# Nanobody design against a Campylobacterales baseplate assembly protein

The target was a baseplate assembly protein from Campylobacterales, possibly represented here by a single domain. The binder was a 117-residue nanobody.

Target sequence: MKQQLNTQEAISRILITPLLSRVNMPEYGSLLFELIDKPINDEWILDATRYTYEAIEKNEPRVSIKKVSISTGESVSINITYLENGVTQTFNIGFQEVTNAAA

Starting nanobody: QVQLQESGGGLVQPGGSLRLSCAASGSVSNIYIMGWYRQAPGKQRELVAAININGRTTYADSVKGRFTISRDNAKNTVYLQMNSLKPEDTAVYYCTAIDSSNLDAYWGQGTQVTVSS

Here is the predicted structure of the unmutated complex.
Amino acid sequence: MKQQLNTQEAISRILITPLLSRVNMPEYGSLLFELIDKPINDEWILDATRYTYEAIEKNEPRVSIKKVSISTGESVSINITYLENGVTQTFNIGFQEVTNAAA
Amino acid sequence: QVQLQESGGGLVQPGGSLRLSCAASGSVSNIYIMGWYRQAPGKQRELVAAININGRTTYADSVKGRFTISRDNAKNTVYLQMNSLKPEDTAVYYCTAIDSSNLDAYWGQGTQVTVSS
Repeated sequence: MKQQLNTQEAISRILITPLLSRVNMPEYGSLLFELIDKPINDEWILDATRYTYEAIEKNEPRVSIKKVSISTGESVSINITYLENGVTQTFNIGFQEVTNAAA
Repeated sequence: QVQLQESGGGLVQPGGSLRLSCAASGSVSNIYIMGWYRQAPGKQRELVAAININGRTTYADSVKGRFTISRDNAKNTVYLQMNSLKPEDTAVYYCTAIDSSNLDAYWGQGTQVTVSS
């Protein structure tokens, strides 16, 4: 059995991987990379939350997403609240991680 | 928490009109953004229209001039008037909302719109 990523590592990899960047896995990844260098406005917030939800829902069967939210302080982060094995957990990822992976 | 209830979908002929509604209930003190996105089979989900609490609107290029979004802040309800409907508008339409406090995102279950002769 190959080594399986823990749930938060798997979520992070899904979100930072550009959709269609894996030739043999066309549904793996997210569209978050399309938001790099775009103004953080109402459309950005809607797209970021939707892209996050859809990417995880399609690719991470261990979790049930309860909430996605955006923090817009000095840096932007995506906050995911999810249910795994009956336990509610929270994961946060800075949008810089998406930017770094796309470089 | 916020619950979104959609209505108004259905079957319509090309050139026809539909009006979608979505009401938010639950812990609904302030909803910053309300809007609609859609997904056709085999396609990416796309933002159709959004409106914020101050009335600023956004539309996808493909629907500009045909669709009009509006909201009633007192009822926490968003509307999408869809005119001059085309077969390419066929999709499941999802209501979405972002609250003001934490920018928490909410989505409805979707309503089917089918434009077919």

Residues are numbered sequentially along each chain, not by an antibody scheme. The site on the target comprised a helical face running from D42 to E54, a strand from K67 to I70, and nearby loop residues. The helix offered acidic groups at D42 and E43, hydrophobic surface at I45 and L46, and then T49, R50 and Y53.

All structures and effects on binding described here were computed, not measured. Every edit was made in the nanobody, and each mutant was compared with the parent sequence, meaning the best design up to that point.

## 1. A105L

A105L, in CDR3, was expected to reduce affinity sharply. The parent's alanine rested against target T49 while its backbone hydrogen-bonded to that of target V68. With leucine, no reliable binding pose emerged. A larger side chain probably could not fit beside the helix while the backbone stayed paired with the strand.

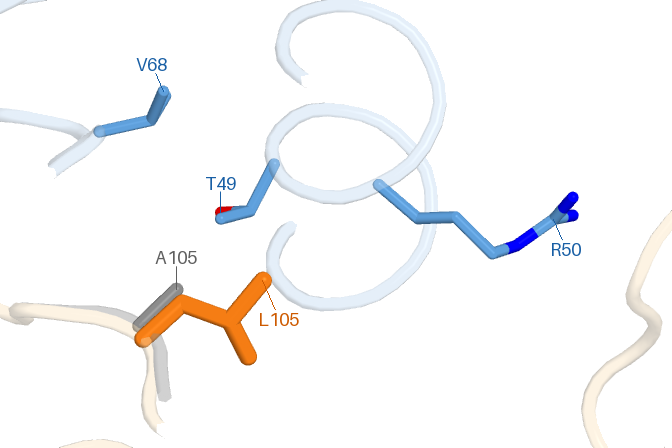
A105L near target T49, R50 and V68, with the old side chain in gray, the new one in orange and target residues in blue. Here and below, any dashes link polar atoms that lie close in one sampled model; the text counts only contacts that most of the models share.

## 2. D104E

The neighboring CDR3 edit, D104E, was expected to enhance affinity. Aspartate had lain against target K67 and S69 and formed a salt bridge with K67. Glutamate, longer by a methylene, kept touching both residues but lacked the salt bridge, so the contacts did not explain the gain. D104E was carried forward.

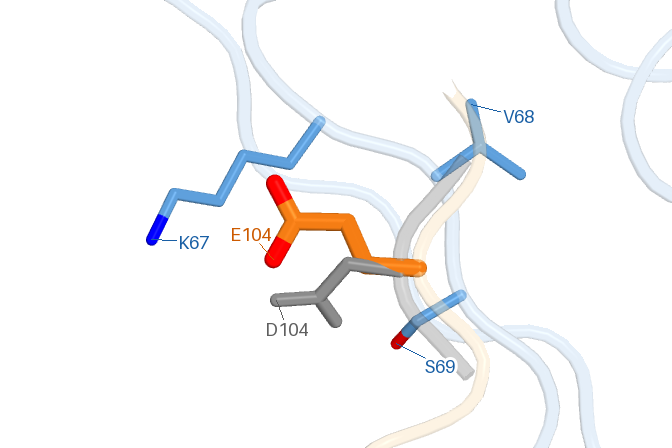
D104E beside target K67, V68 and S69.

## 3. R56I/I98W/L103W

For R56I/I98W/L103W, a large reduction in affinity was predicted. In the parent, R56 of CDR2 formed salt bridges with target D42 and E43. In CDR3, I98 covered target I45 and L46, and L103 met target I70 through packing and a backbone hydrogen bond. The mutant could not be placed with confidence. Lost charge pairing and the added bulk of the tryptophans were both plausible causes, which this mutant could not separate.

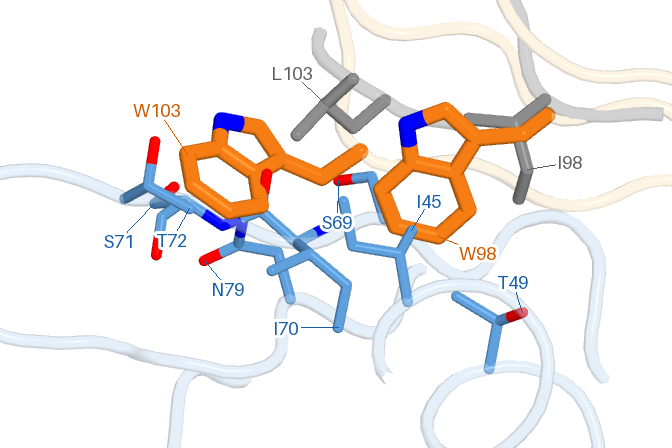
L103W and I98W overlaid on the parent pose, near target I45, T49, S69 and I70.

## 4. I33H/E104R/A105P

Combining I33H/E104R/A105P was expected to lower affinity greatly. I33 of CDR1 had contacted target D42 and L46, while E104 and A105 lay along the target strand. The resulting pose was uncertain. Histidine added polarity at a partly hydrophobic contact, arginine brought positive charge toward target K67, and proline removed the backbone NH available for strand pairing. Any of these might have contributed.

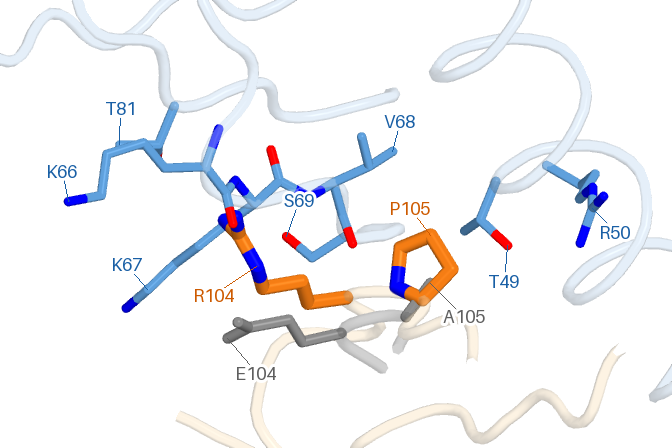
E104R and A105P overlaid on the parent pose, near target T49, K67, V68 and S69.

## 5. T96V

A reduction in affinity was expected from T96V, at the base of CDR3. Both threonine and valine touched target L46, but other contacts shifted. Nanobody W107 gained contact with target R50 and lost it with Y53, and nanobody E104 came away from target S69. Replacing the hydroxyl with a methyl group may have altered how the loop sat, outweighing any benefit from added hydrophobicity.

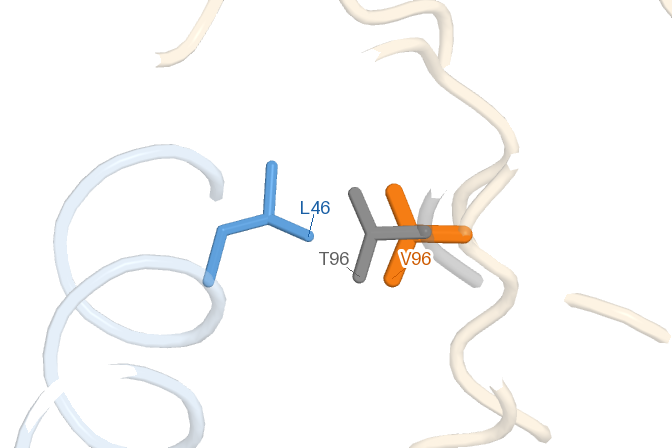
T96V next to target L46.

## 6. I98W

On its own, I98W was predicted to reduce affinity severely. Isoleucine had fitted against target I45 and L46, whereas tryptophan yielded no dependable complex. The broad, rigid indole was probably too large for this patch. This edit was therefore sufficient for a loss like that of mutant 3, which left the effects of R56I and L103W unresolved.

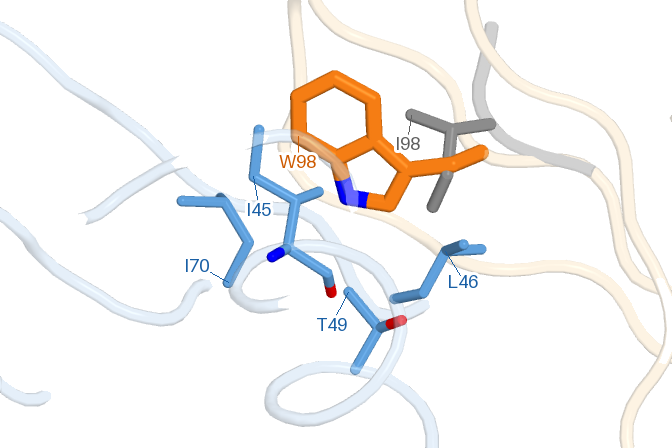
I98W overlaid on the parent pose, among target I45, L46, T49 and I70.

## 7. A105V

With A105V, affinity was expected to fall steeply. The alanine's contact with target T49 and backbone bond to V68 gave way to an unresolved binding mode. Valine is smaller than leucine but branches close to the backbone, and the result suggested that even this modest enlargement exceeded the available space.

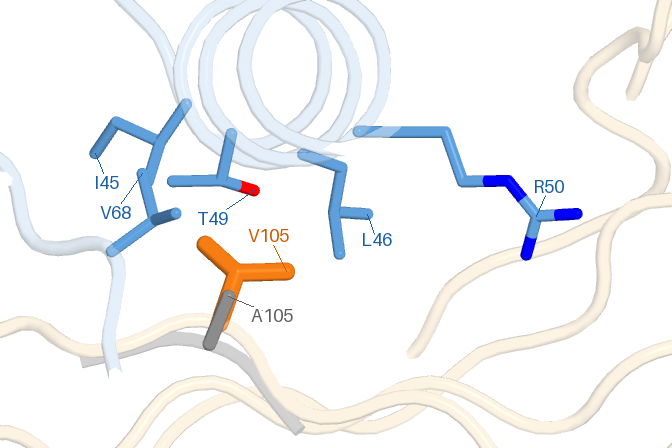
A105V overlaid on the parent pose, near target L46, T49, R50 and V68.

## 8. E104Y

E104Y was expected to bring a large reduction in affinity. Glutamate had rested on target K67 and S69, but the tyrosine mutant had no well-defined position on the target. Both aspartate and glutamate had supported a complex, so negative charge near K67 may have helped even without a salt bridge. The bulk of the ring was another possible cause.

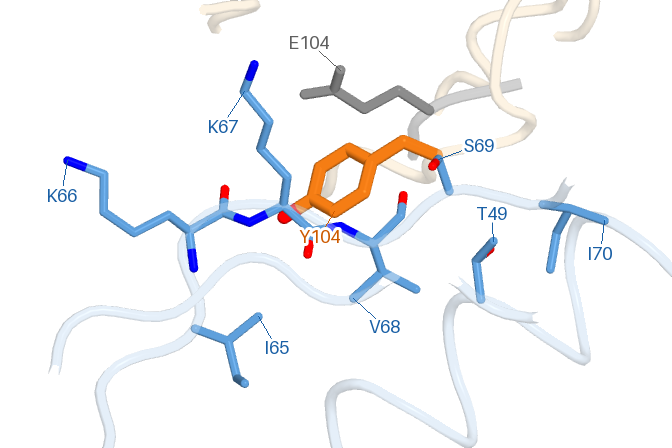
E104Y overlaid on the parent pose, along target K67, V68, S69 and I70.

## 9. A105I

The prediction for A105I was a much reduced affinity. Where alanine had sat between the helix at target T49 and the strand at V68, isoleucine gave no trustworthy pose. Leucine, valine and isoleucine had now behaved alike despite their different shapes, pointing to side-chain size as the likely constraint.

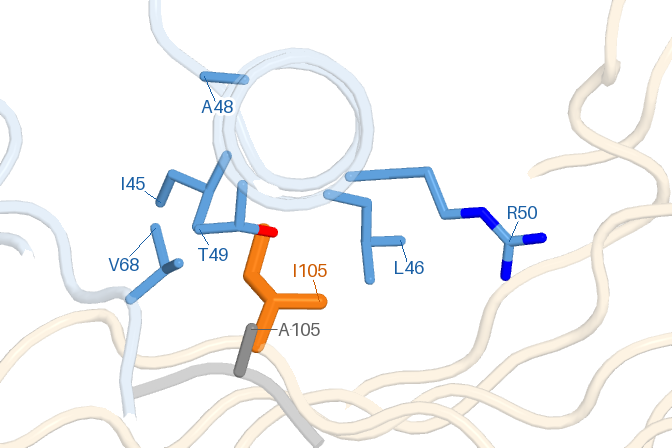
A105I overlaid on the parent pose, near target L46, T49, R50 and V68.

## 10. T58Y

In CDR2, T58Y was expected to enhance affinity. Threonine had both touched and hydrogen-bonded to target E43, and tyrosine kept the packing without the bond. Nearby, nanobody N52 gained packing against target D42 while nanobody Y32 lost it. The ring may have covered the E43 side chain more effectively, enough to offset a hydrogen bond that water could replace. T58Y joined D104E in the parent sequence.

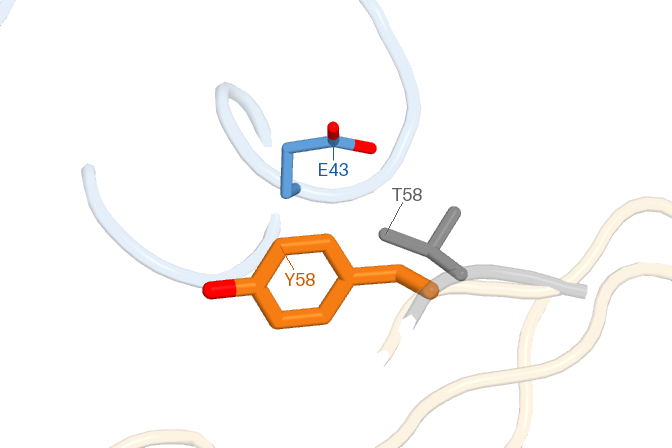
T58Y against target E43.

## 11. I98Y/L103Y/E104D

Affinity was expected to be greatly reduced by I98Y/L103Y/E104D, all in CDR3. These edits replaced the side chains that met target I45 and L46, I70, and K67, respectively, and no convincing pose remained. Aspartate at 104 had been compatible with the starting complex, making the tyrosines likelier causes, although no edit was isolated here.

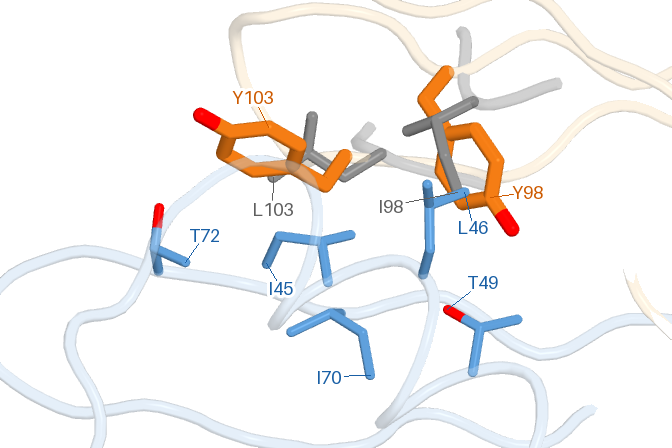
L103Y and I98Y near target I45, L46, T49 and I70.

## 12. Y32K

The CDR1 edit Y32K was predicted to reduce affinity substantially. Y32 had hydrogen-bonded to target D42. Although lysine could in principle pair with that carboxylate, the mutant's placement was unreliable. The tyrosine probably supplied a well-positioned donor or supported the loop's shape in a way that a flexible, charged chain could not.

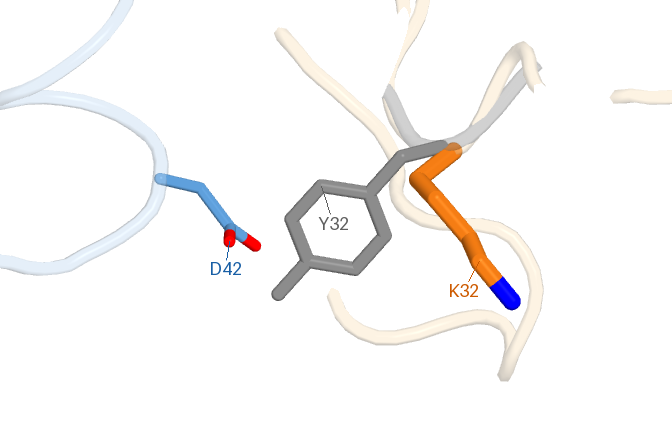
Y32K overlaid on the parent pose, beside target D42.

## 13. N102L

A large drop in affinity was expected for N102L, in CDR3. Asparagine and leucine each only grazed target S69 and I70, and the contact that disappeared lay elsewhere, between nanobody W107 and target T49. That hardly accounted for the size of the effect. Asparagine often stabilizes turns, so it may have helped shape the loop leading into the strand-pairing residues.

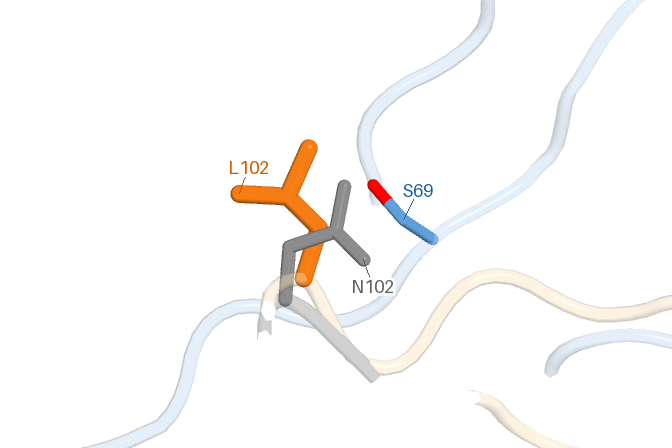
N102L near target S69.

## 14. I31W/T57I/D99T

Together, I31W/T57I/D99T, with an edit in each CDR, were expected to enhance affinity. None of these positions made persistent contact with the target before or after. However, nanobody I33 gained contact with target I45, suggesting an indirect adjustment of the loops over the hydrophobic patch. No individual edit could be credited, and all three were carried forward.

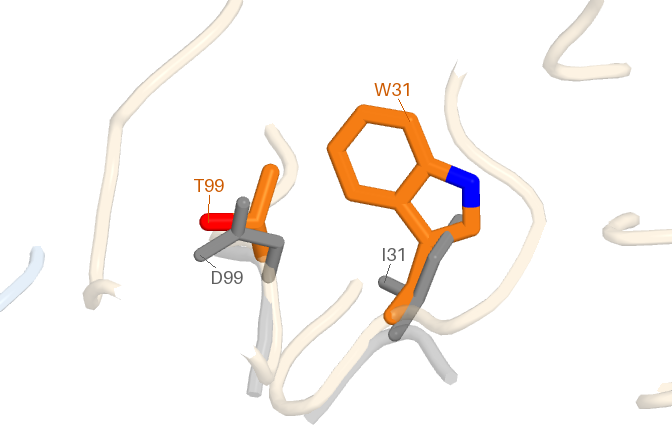
I31W and D99T, with no target residue close enough to be drawn.

## 15. I98Y

Tested alone, I98Y was expected to reduce affinity markedly. Isoleucine's fit against target I45 and L46 was replaced by a complex too uncertain to interpret. As with tryptophan, an aromatic ring seemed poorly suited to a space that accommodated a compact aliphatic side chain.

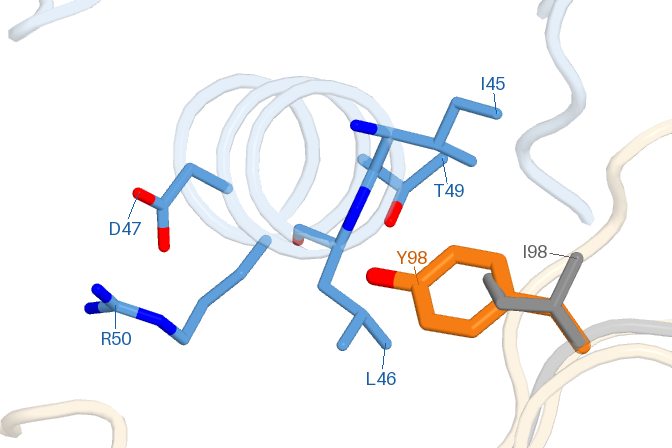
I98Y overlaid on the parent pose, near target I45, L46, T49 and R50.

## 16. Y32R/N52Q/R56L

Y32R/N52Q/R56L carried a prediction of greatly reduced affinity. In the parent, Y32 and N52 hydrogen-bonded to target D42, and R56 formed salt bridges with D42 and E43. No credible pose was found for the mutant. Moving the positive charge to position 32 and lengthening the amide at 52 apparently did not rebuild this network, though the individual effects remained unknown.

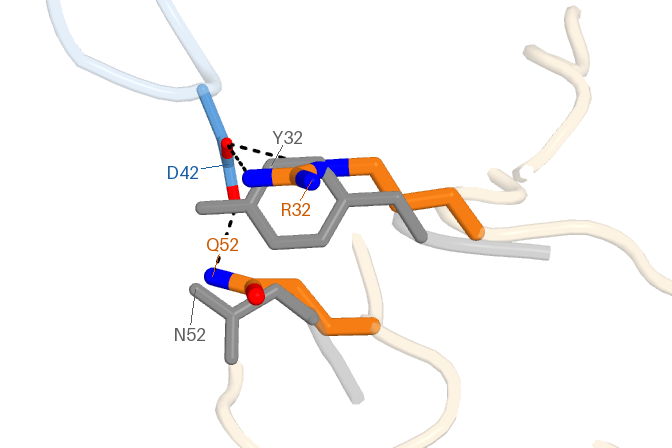
N52Q and Y32R around target D42.

## The resulting design

The best design overall was mutant 14, which differed from the start by I31W/T57I/T58Y/D99T/D104E. Its predicted affinity was greatly enhanced over the starting nanobody, and its interface was modelled with confidence.

Final nanobody: QVQLQESGGGLVQPGGSLRLSCAASGSVSNWYIMGWYRQAPGKQRELVAAININGRIYYADSVKGRFTISRDNAKNTVYLQMNSLKPEDTAVYYCTAITSSNLEAYWGQGTQVTVSS

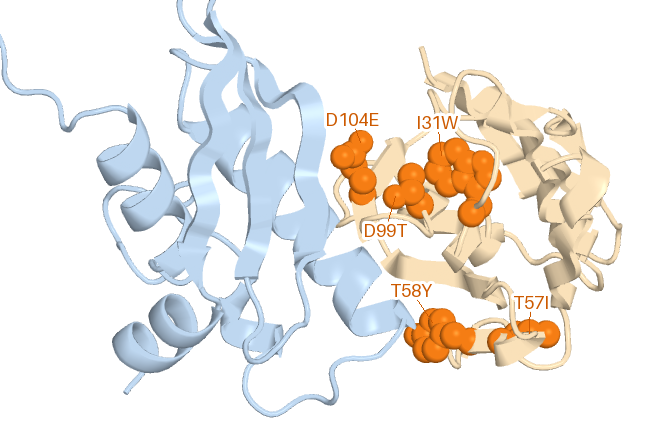
The whole final complex, with the target in pale blue, the nanobody in pale orange and side chains that differ from the start as orange spheres.

## What this target wants from a binder

At target D42 and E43, the predictions favored well-placed polar partners: nanobody Y32 and N52 for hydrogen bonds, R56 for salt bridges, and Y58 for packing against E43. Positive charge at position 32 did not substitute for tyrosine. N52 and R56 were changed only in combinations, so their importance rested mainly on their contacts.

Over target I45 and L46, the favored surface was compact and mostly aliphatic, built from nanobody I33 and I98, with threonine preferred to valine at 96. The nanobody framework, which was never edited, extended along the helix: L47 met target E43 and L46, Y37 hydrogen-bonded to D47, R45 paired with E54, and W107 lay across T49, R50 and Y53.

Along the target strand, the predictions favored CDR3 backbone pairing, from nanobody L103 to target I70 and from A105 to V68. Alanine was preferred at 105, glutamate at 104 beside target K67, and asparagine at 102 despite its marginal contact.

The edits to avoid, by these predictions, were larger aliphatic residues at 105, aromatics at 98, tyrosine at 104, leucine at 102 and lysine at 32. The expected gains came from positions flanking the central contacts, with I33, I98 and A105 left intact.